Engineer: How does a binder grip exposed strands where charged and aromatic side chains sit side by side? The target is a cupin domain-containing protein from Hyphomicrobiales.

Target: MAPMSELDIEVSKTLREEIANANRRVGQTLVSESDLVKIWHINLAPGERFGFHRHELDYCWIALTSGCSRSMYSDGNAVDTEYKPGDCRVFAFADDEAIVHDLTNIGETNLAFTTIEFKGSLIPENSALA

Starting nanobody: QVQLVESGGGLVQPGGSLRLSCAASGFSSRFRNNYNMGWFRQAPGQGLEAVAAIDYNGISTYYADSVKGRFTISRDNSKNTLYLQMNSLRAEDTAVYYCAAGLGLYLSSGKGYQYWGQGTLVTVSS

Co-folded model of the target and the binder:
């Protein structure tokens, strides 16, 4: 039982280190960059994992394929998502906020996205209700 | 830490009404607008059922066929609170009701919700 417990401890340490060292590359390939945006592509084969990464910029993703993913978040919770081509979501953050998560293709076909990071905040600076 | 705490459950007669609330904490002011939220229920001996859900911006909703026209989901992002107004209650609505929040795309899939409350019991009985 001690060897299995030691293996579990090492896996947990490895994941915690990956989360702590998560970089800001939010896709596999940076395909375009301007003063306003970064545009990334992701294409995952069945079972392929894109490791923990940090979202600090406002961003959106657009699904290019159908498929299924599993994302583990830095708090240990996981979310499964089903996609159809054209599905999209937009996320906005305050200055000290971040999402740190991974992305695994749990489906049987390639799963691909375009991810767009916005270099400026999507929330107006002078909002009276801010 | 994100936390969800349900309230408003209790005993009610058939045909009655209840309003459930879910207080969410640990979200940042801007980040809380990124979460879909929903109500799920589990009757004794049954699996978990999606009851109603609302997307992060409050525009898209889901309702189970069994509750359409009787239940209304709403959210108040300024109070970080989710509501379920339950009218015309029936015995089959008896269940533990759970509040959930998540970043998943589709509202009716429980796998899209990463945060869950502890539940509030609703009993509909004469």
């Amino acid at each position: 039982m001690a060897p299995m417990s030691e293996l579990d401890i090492e896996v947990s340490k490895t994941l915690r280190e990956e989360i702590a060292n998560a970089n800001r590359r939010v896709g596999q390939t940076l395909v375009s960059e301007s003063d306003l945006v970064k545009i990334w592509h992701i294409n995952l084969a069945p079972g392929e994992r894109f490791g923990f990464h940090r979202h600090e910029l406002d961003y959106c993703w657009i699904a290019l394929t159908s498929g299924c993913s599993r994302s583990m978040y830095s708090d240990g919770n996981a979310v499964d998502t089903e996609y159809k081509p054209g599905d999209c979501r937009v996320f906005a953050f305050a200055d000290d906020e971040a999402i740190v998560h991974d992305l695994t293709n749990i489906g049987e076909t390639n799963l691909a996205f375009t991810t767009i990071e916005f270099k400026g905040s999507l929330i107006p600076e002078n909002s009276a209700l801010a | 830490q994100v936390q969800l705490v349900e309230s408003g459950g209790g005993l009610v007669q058939p045909g009655g009404s209840l309003r459930l609330s879910c207080a969410a904490s640990g979200f940042s002011s801007r980040f809380r607008n990124n979460y879909n939220m929903g109500w799920f229920r589990q009757a004794p001996g049954q699996g978990l059922e999606a009851v109603a859900a609302i997307d992060y911006n409050g525009i898209s909703t889901y309702y189970a066929d069994s509750v359409k026209g009787r239940f209304t989901i709403s959210r108040d992002n300024s109070k970080n609170t989710l509501y379920l107004q339950m009218n015309s209650l029936r015995a089959e609505d008896t269940a533990v009701y759970y509040c959930a929040a998540g970043l998943g795309l589709y509202l009716s899939s429980g796998k899209g919700y990463q945060y869950w409350g502890q539940g509030t019991l609703v009993t509909v009985s004469s």

Analyst: Every structure and binding effect here is computed, not measured. Numbering runs sequentially along each chain, without an antibody scheme. Each round edits the reference, the best nanobody so far.

Engineer: Round 1 is F31L+Y115A. F31 in CDR1 rests on target F93, and Y115 in CDR3 hydrogen-bonds to target D75. What happens?

Analyst: Predicted affinity is lower, with no reliable pose. Losing either ring could be responsible.

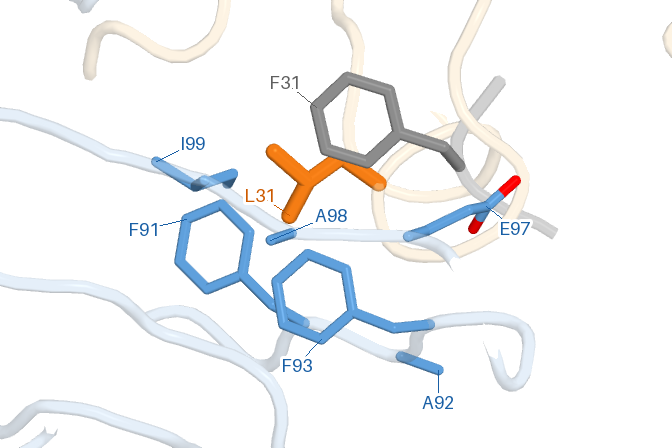
F31L is overlaid near target F93 and E97, with the old side chain gray, the new orange and target residues blue. These views use one predicted model apiece and draw its polar contacts as dashes; the discussion ignores those that don't recur across predictions.

Engineer: What about N34V+Y56F+G104Y+Y106Q? N34, G104 and CDR2's Y56 all contact target R89. N34 also bonds to target A92's backbone, and Y106 to target D87.

Analyst: This gives lower predicted affinity. The placement is uncertain, and no single edit can be blamed.

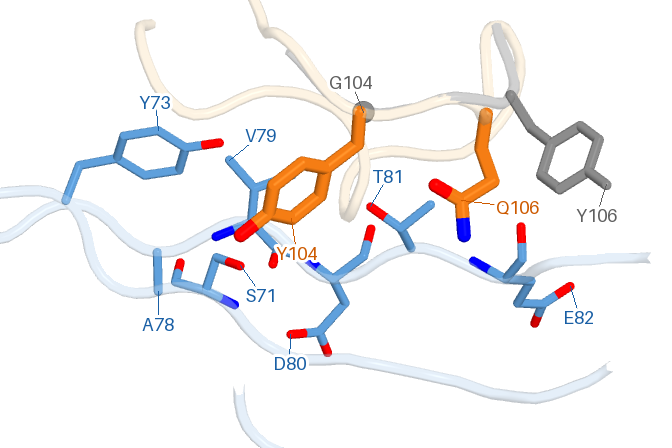
G104Y+Y106Q is overlaid near target Y73, T81 and E82.

Engineer: And K111G+G112Y in CDR3? K111 pairs backbone to backbone with target D80, while G112 grazes target V79 and D80.

Analyst: Predicted affinity is lower, and no convincing pose emerges. Moving the glycine may change how the loop bends.

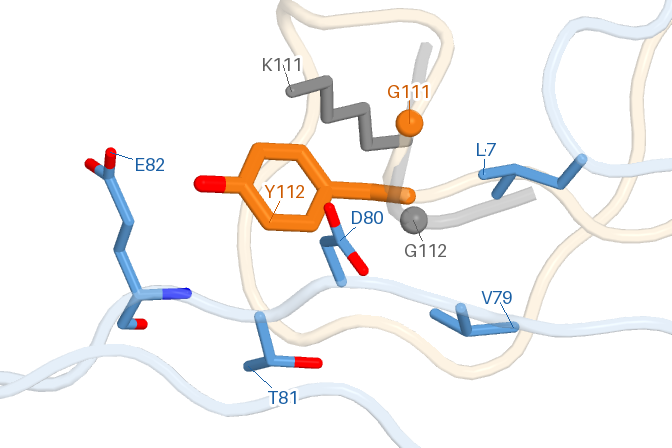
K111G+G112Y appears beside target V79, D80 and T81.

Engineer: Round 4 is N36F, in CDR1. The asparagine only brushes target R89.

Analyst: The variant has lower predicted affinity and no dependable pose. Perhaps a bulky nonpolar ring fits poorly there.

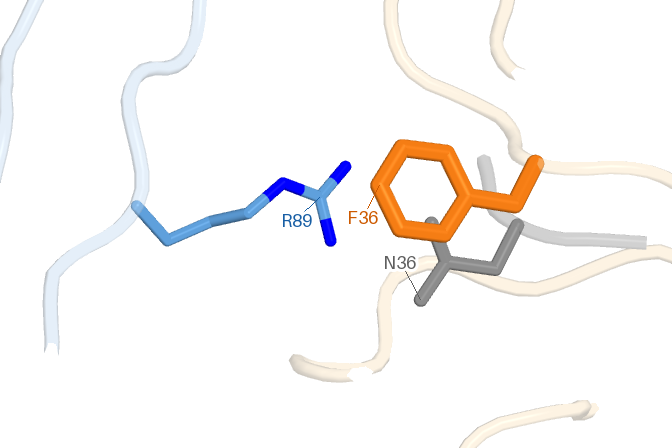
N36F is shown with target R89.

Engineer: How does L103I+Q114I fare? Both CDR3 residues lean on target Y73, and their backbones bond to target R89 and N77, respectively.

Analyst: Predicted affinity comes out lower. Isoleucine branches close to the backbone and might strain the loop, but no trustworthy pose supports that guess.

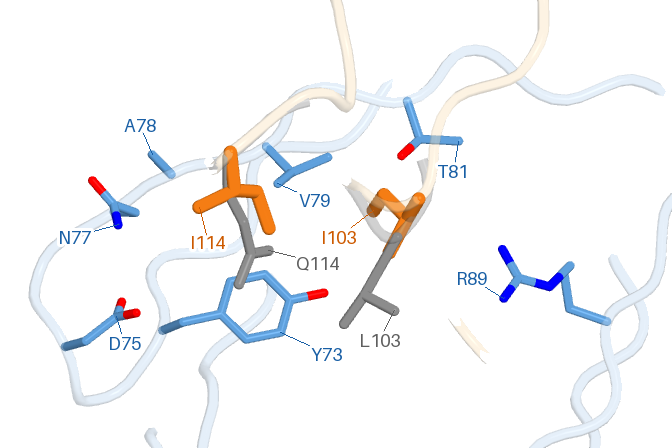
L103I+Q114I is overlaid near target Y73, N77 and R89.

Engineer: Round 6 is G104A+Y115N. G104's backbone bonds to target R89, and Y115 bonds to target D75.

Analyst: Predicted affinity is lower, and the pose is too uncertain to explain why. The starting nanobody remains the reference.

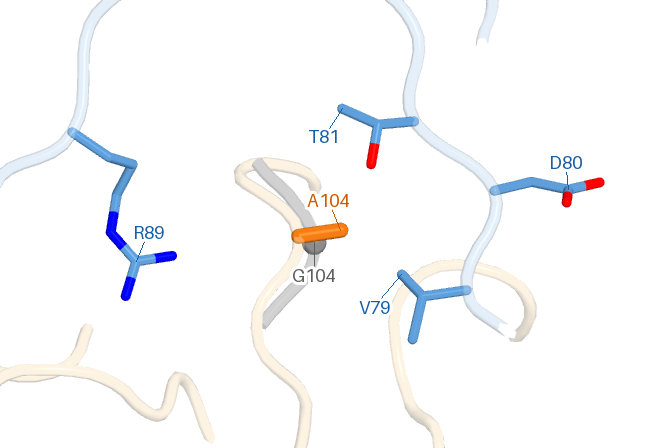
G104A is overlaid near target T81 and R89.

Engineer: What about L105I+Y106R in CDR3? L105 lies against target W61, D87 and R89. Y106 touches target E82 and bonds to D87.

Analyst: Predicted affinity is higher, so both edits enter the reference. I105 contacts target W61, T81 and D87. R106 forms a salt bridge with target D87 and a hydrogen bond to E82's backbone. Pairing opposite charges plausibly helps, though neither edit is isolated.

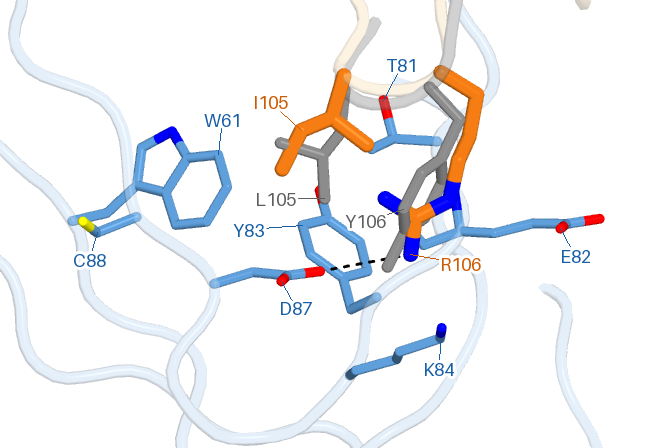
L105I+Y106R appears with target W61, T81, E82 and D87.

Engineer: Round 8 is N36D+L103Q+K111R+G112S. N36 skims target R89, and L103 touches target Y73, R89 and F91. K111 pairs with target D80's backbone, while G112 makes little contact.

Analyst: With higher predicted affinity, this becomes the reference. D36 forms a salt bridge with target R89, and Q103 hydrogen-bonds to target Y73. R111 keeps the backbone pairing and adds a salt bridge to target D80, despite the target's positive R70 nearby. S112 bonds to D80's backbone. Better polar matching probably contributes, but the credit belongs to the group.

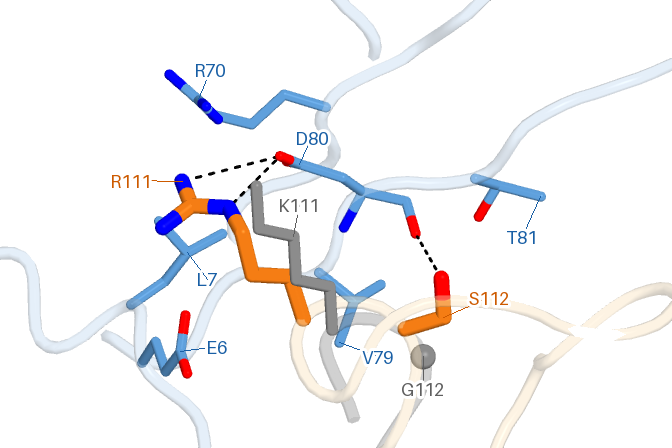
K111R+G112S appears with target L7, R70 and D80.

Engineer: And S29H+Q103N? S29 in CDR1 has no lasting contact, while Q103 bonds to target Y73 and rests on F91.

Analyst: Predicted affinity is much lower. N103 keeps both contacts and H29 reaches target A94, so the contacts don't explain the drop.

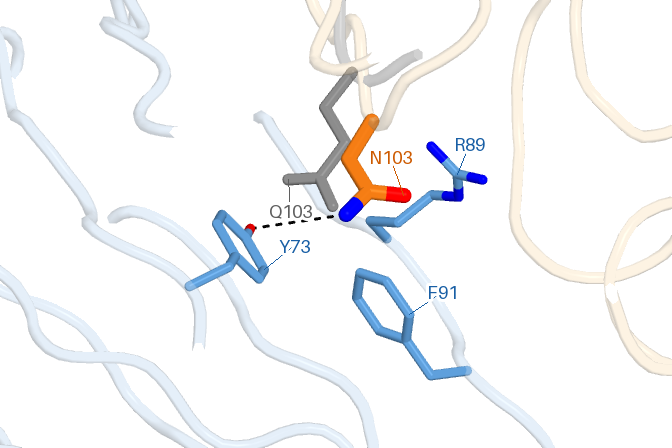
Q103N is shown with target Y73, R89 and F91.

Engineer: Round 10 is R106Y+R111K. These arginines form salt bridges with target D87 and D80, respectively.

Analyst: The result is far lower predicted affinity. Y106 still hydrogen-bonds to target D87 and K111 keeps the backbone pairing, but both salt bridges disappear, which is the likely cost. Lysine preserves the charge without reproducing arginine's contact here.

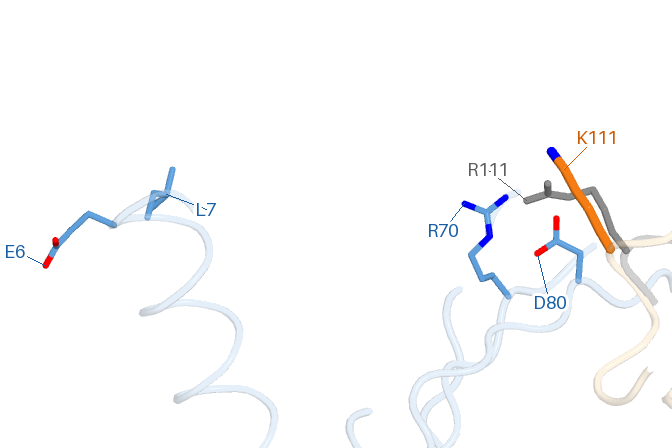
R111K appears beside target L7, R70 and D80.

Engineer: What about R111Y alone? Besides holding target D80, the arginine touches target L7.

Analyst: Predicted affinity is much lower. Y111 retains only the backbone bond, suggesting that arginine's salt bridge and packing outweigh any repulsion from target R70.

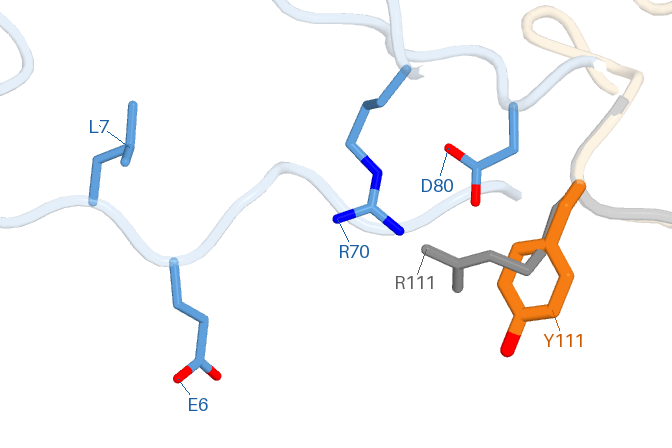
R111Y is drawn with target L7, R70 and D80.

Engineer: Round 12 is R30Y+D36N+R106N+Y113F. R30 grazes target A92 and F93, D36 and R106 pair with target R89 and D87, and Y113 has no regular partner.

Analyst: Predicted affinity ends up far lower, without a credible pose. Neutralizing two salt-bridging residues is a plausible cause, though the other edits may contribute.

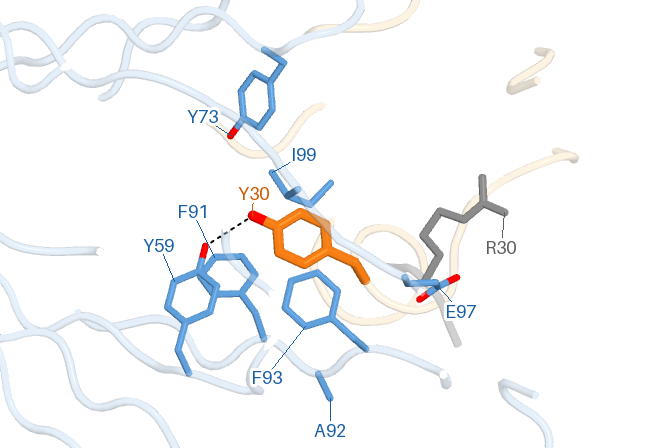
R30Y appears near target A92, F93 and E97.

Engineer: And R32I in CDR1? The arginine makes only glancing contact with target I123 and S127.

Analyst: Predicted affinity is much higher, and the edit joins the reference. I32 has no persistent target contact, but the nanobody shifts. F31 settles against target F93 and E97, and S28 gains a backbone bond to E97, while Q103 leaves target F91. The benefit seems indirect, perhaps through the shape of CDR1.

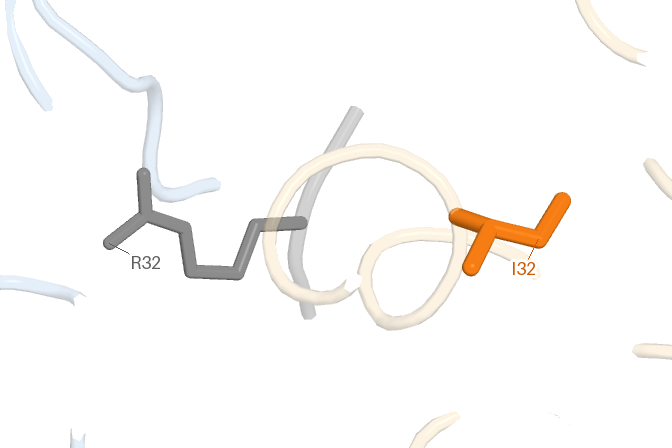
R32I is shown with the old binder laid onto the new pose and no target residue close enough to draw.

Engineer: Round 14 is R111N. The arginine still holds target D80 by backbone bond and salt bridge.

Analyst: That yields far lower predicted affinity. N111 keeps the backbone bond and packing, but the pose shifts and R30 loses target F93. The missing salt bridge probably matters.

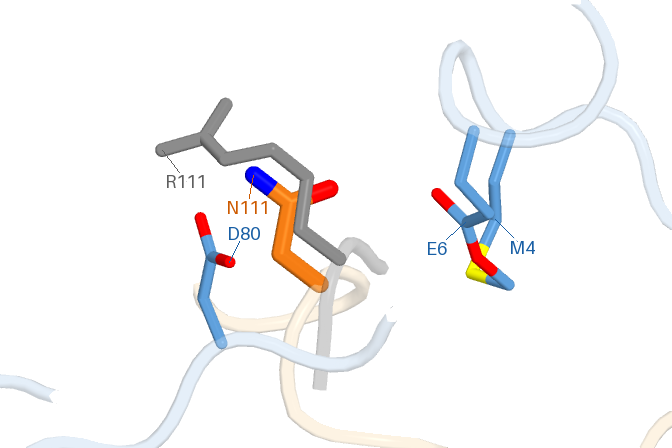
R111N appears with target M4, E6 and D80.

Engineer: How about Q103L+R106Y+G110P+R111S? Q103 now bonds to target W61, the arginines pair with target D87 and D80, and G110 has no stable contact.

Analyst: Predicted affinity is much lower. L103 rests on target Y73 and F91, Y106 bonds to target E82, S111 scarcely reaches the target, and P110 stays unengaged. Both arginine salt bridges vanish, as does one between binder D55 and target R89. Those losses likely hurt, though the edits cannot be separated.

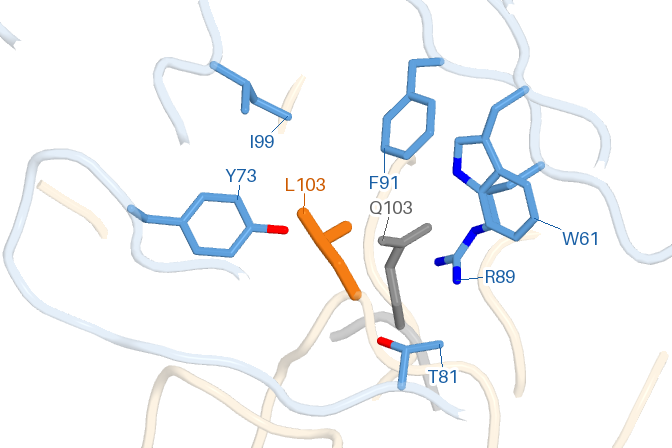
Q103L is drawn with target W61, Y73 and F91.

Engineer: Round 16 is N33F+Y35I+I105L+Y113F. I105 nestles against target W61, T81 and Y83. Y35 and Y113 skim target I99 and V79, and N33 has no consistent partner.

Analyst: Predicted affinity is far lower. With no reliable placement, contacts cannot identify the cause.

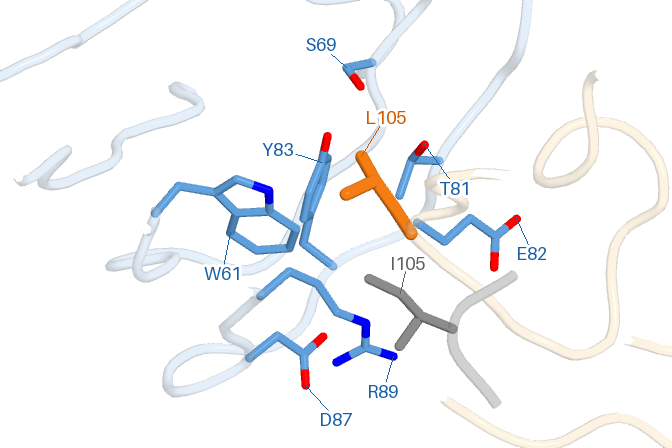
I105L is overlaid near target W61, T81 and Y83.

Engineer: And S112M? The serine hydrogen-bonds to target D80's backbone.

Analyst: This edit gives much lower predicted affinity. M112 spreads across target D80, T81 and E82 but loses the hydrogen bond. Extra packing apparently cannot replace a small hydroxyl group against this strand.

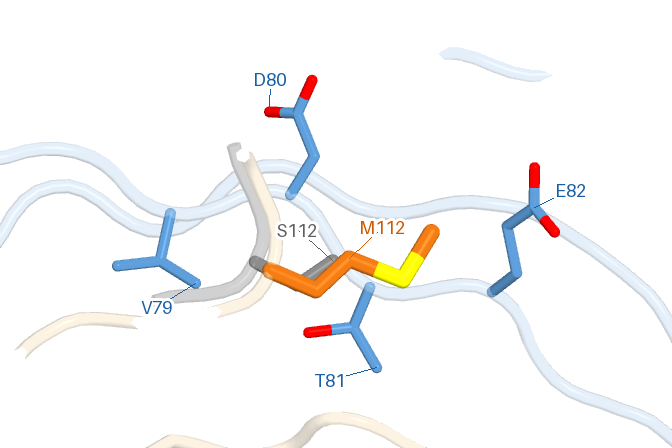
S112M appears beside target D80, T81 and E82.

Engineer: Which design is best overall?

Analyst: The reference from round 13, with far higher predicted affinity than the start and a confidently modelled interface. It carries R32I+N36D+L103Q+L105I+Y106R+K111R+G112S.

Final nanobody: QVQLVESGGGLVQPGGSLRLSCAASGFSSRFINNYDMGWFRQAPGQGLEAVAAIDYNGISTYYADSVKGRFTISRDNSKNTLYLQMNSLRAEDTAVYYCAAGQGIRLSSGRSYQYWGQGTLVTVSS

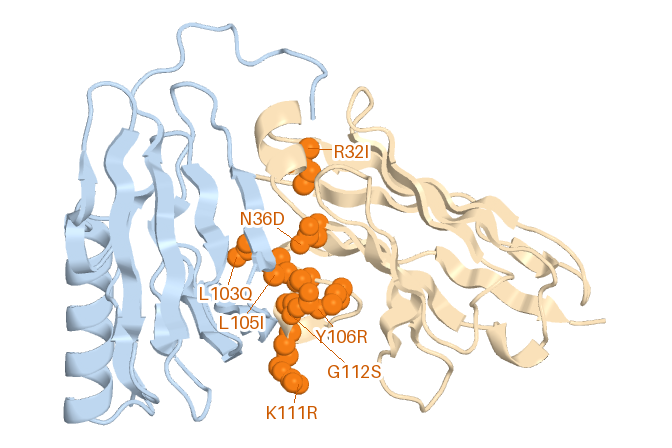
The whole complex shows the target in pale blue, the binder in pale orange and the changed side chains as orange spheres.

Engineer: So what does this target want from a binder?

Analyst: The predictions favor matched charges around a modest nonpolar contact. Single edits support arginine at binder position 111 and serine at 112, which hold target D80's side chain and backbone. They also favor isoleucine over arginine at 32, apparently helping S28 and the aromatic F31 meet the target loop around F93 and E97.

Grouped edits support arginine at 106 facing target D87, aspartate at 36 joining binder D55 at target R89, and glutamine at 103 and isoleucine at 105 against target W61.

The predictions discourage giving up those salt bridges or putting bulk at 112. Even conservative swaps deserve caution, since a similar side chain may not make the same contact.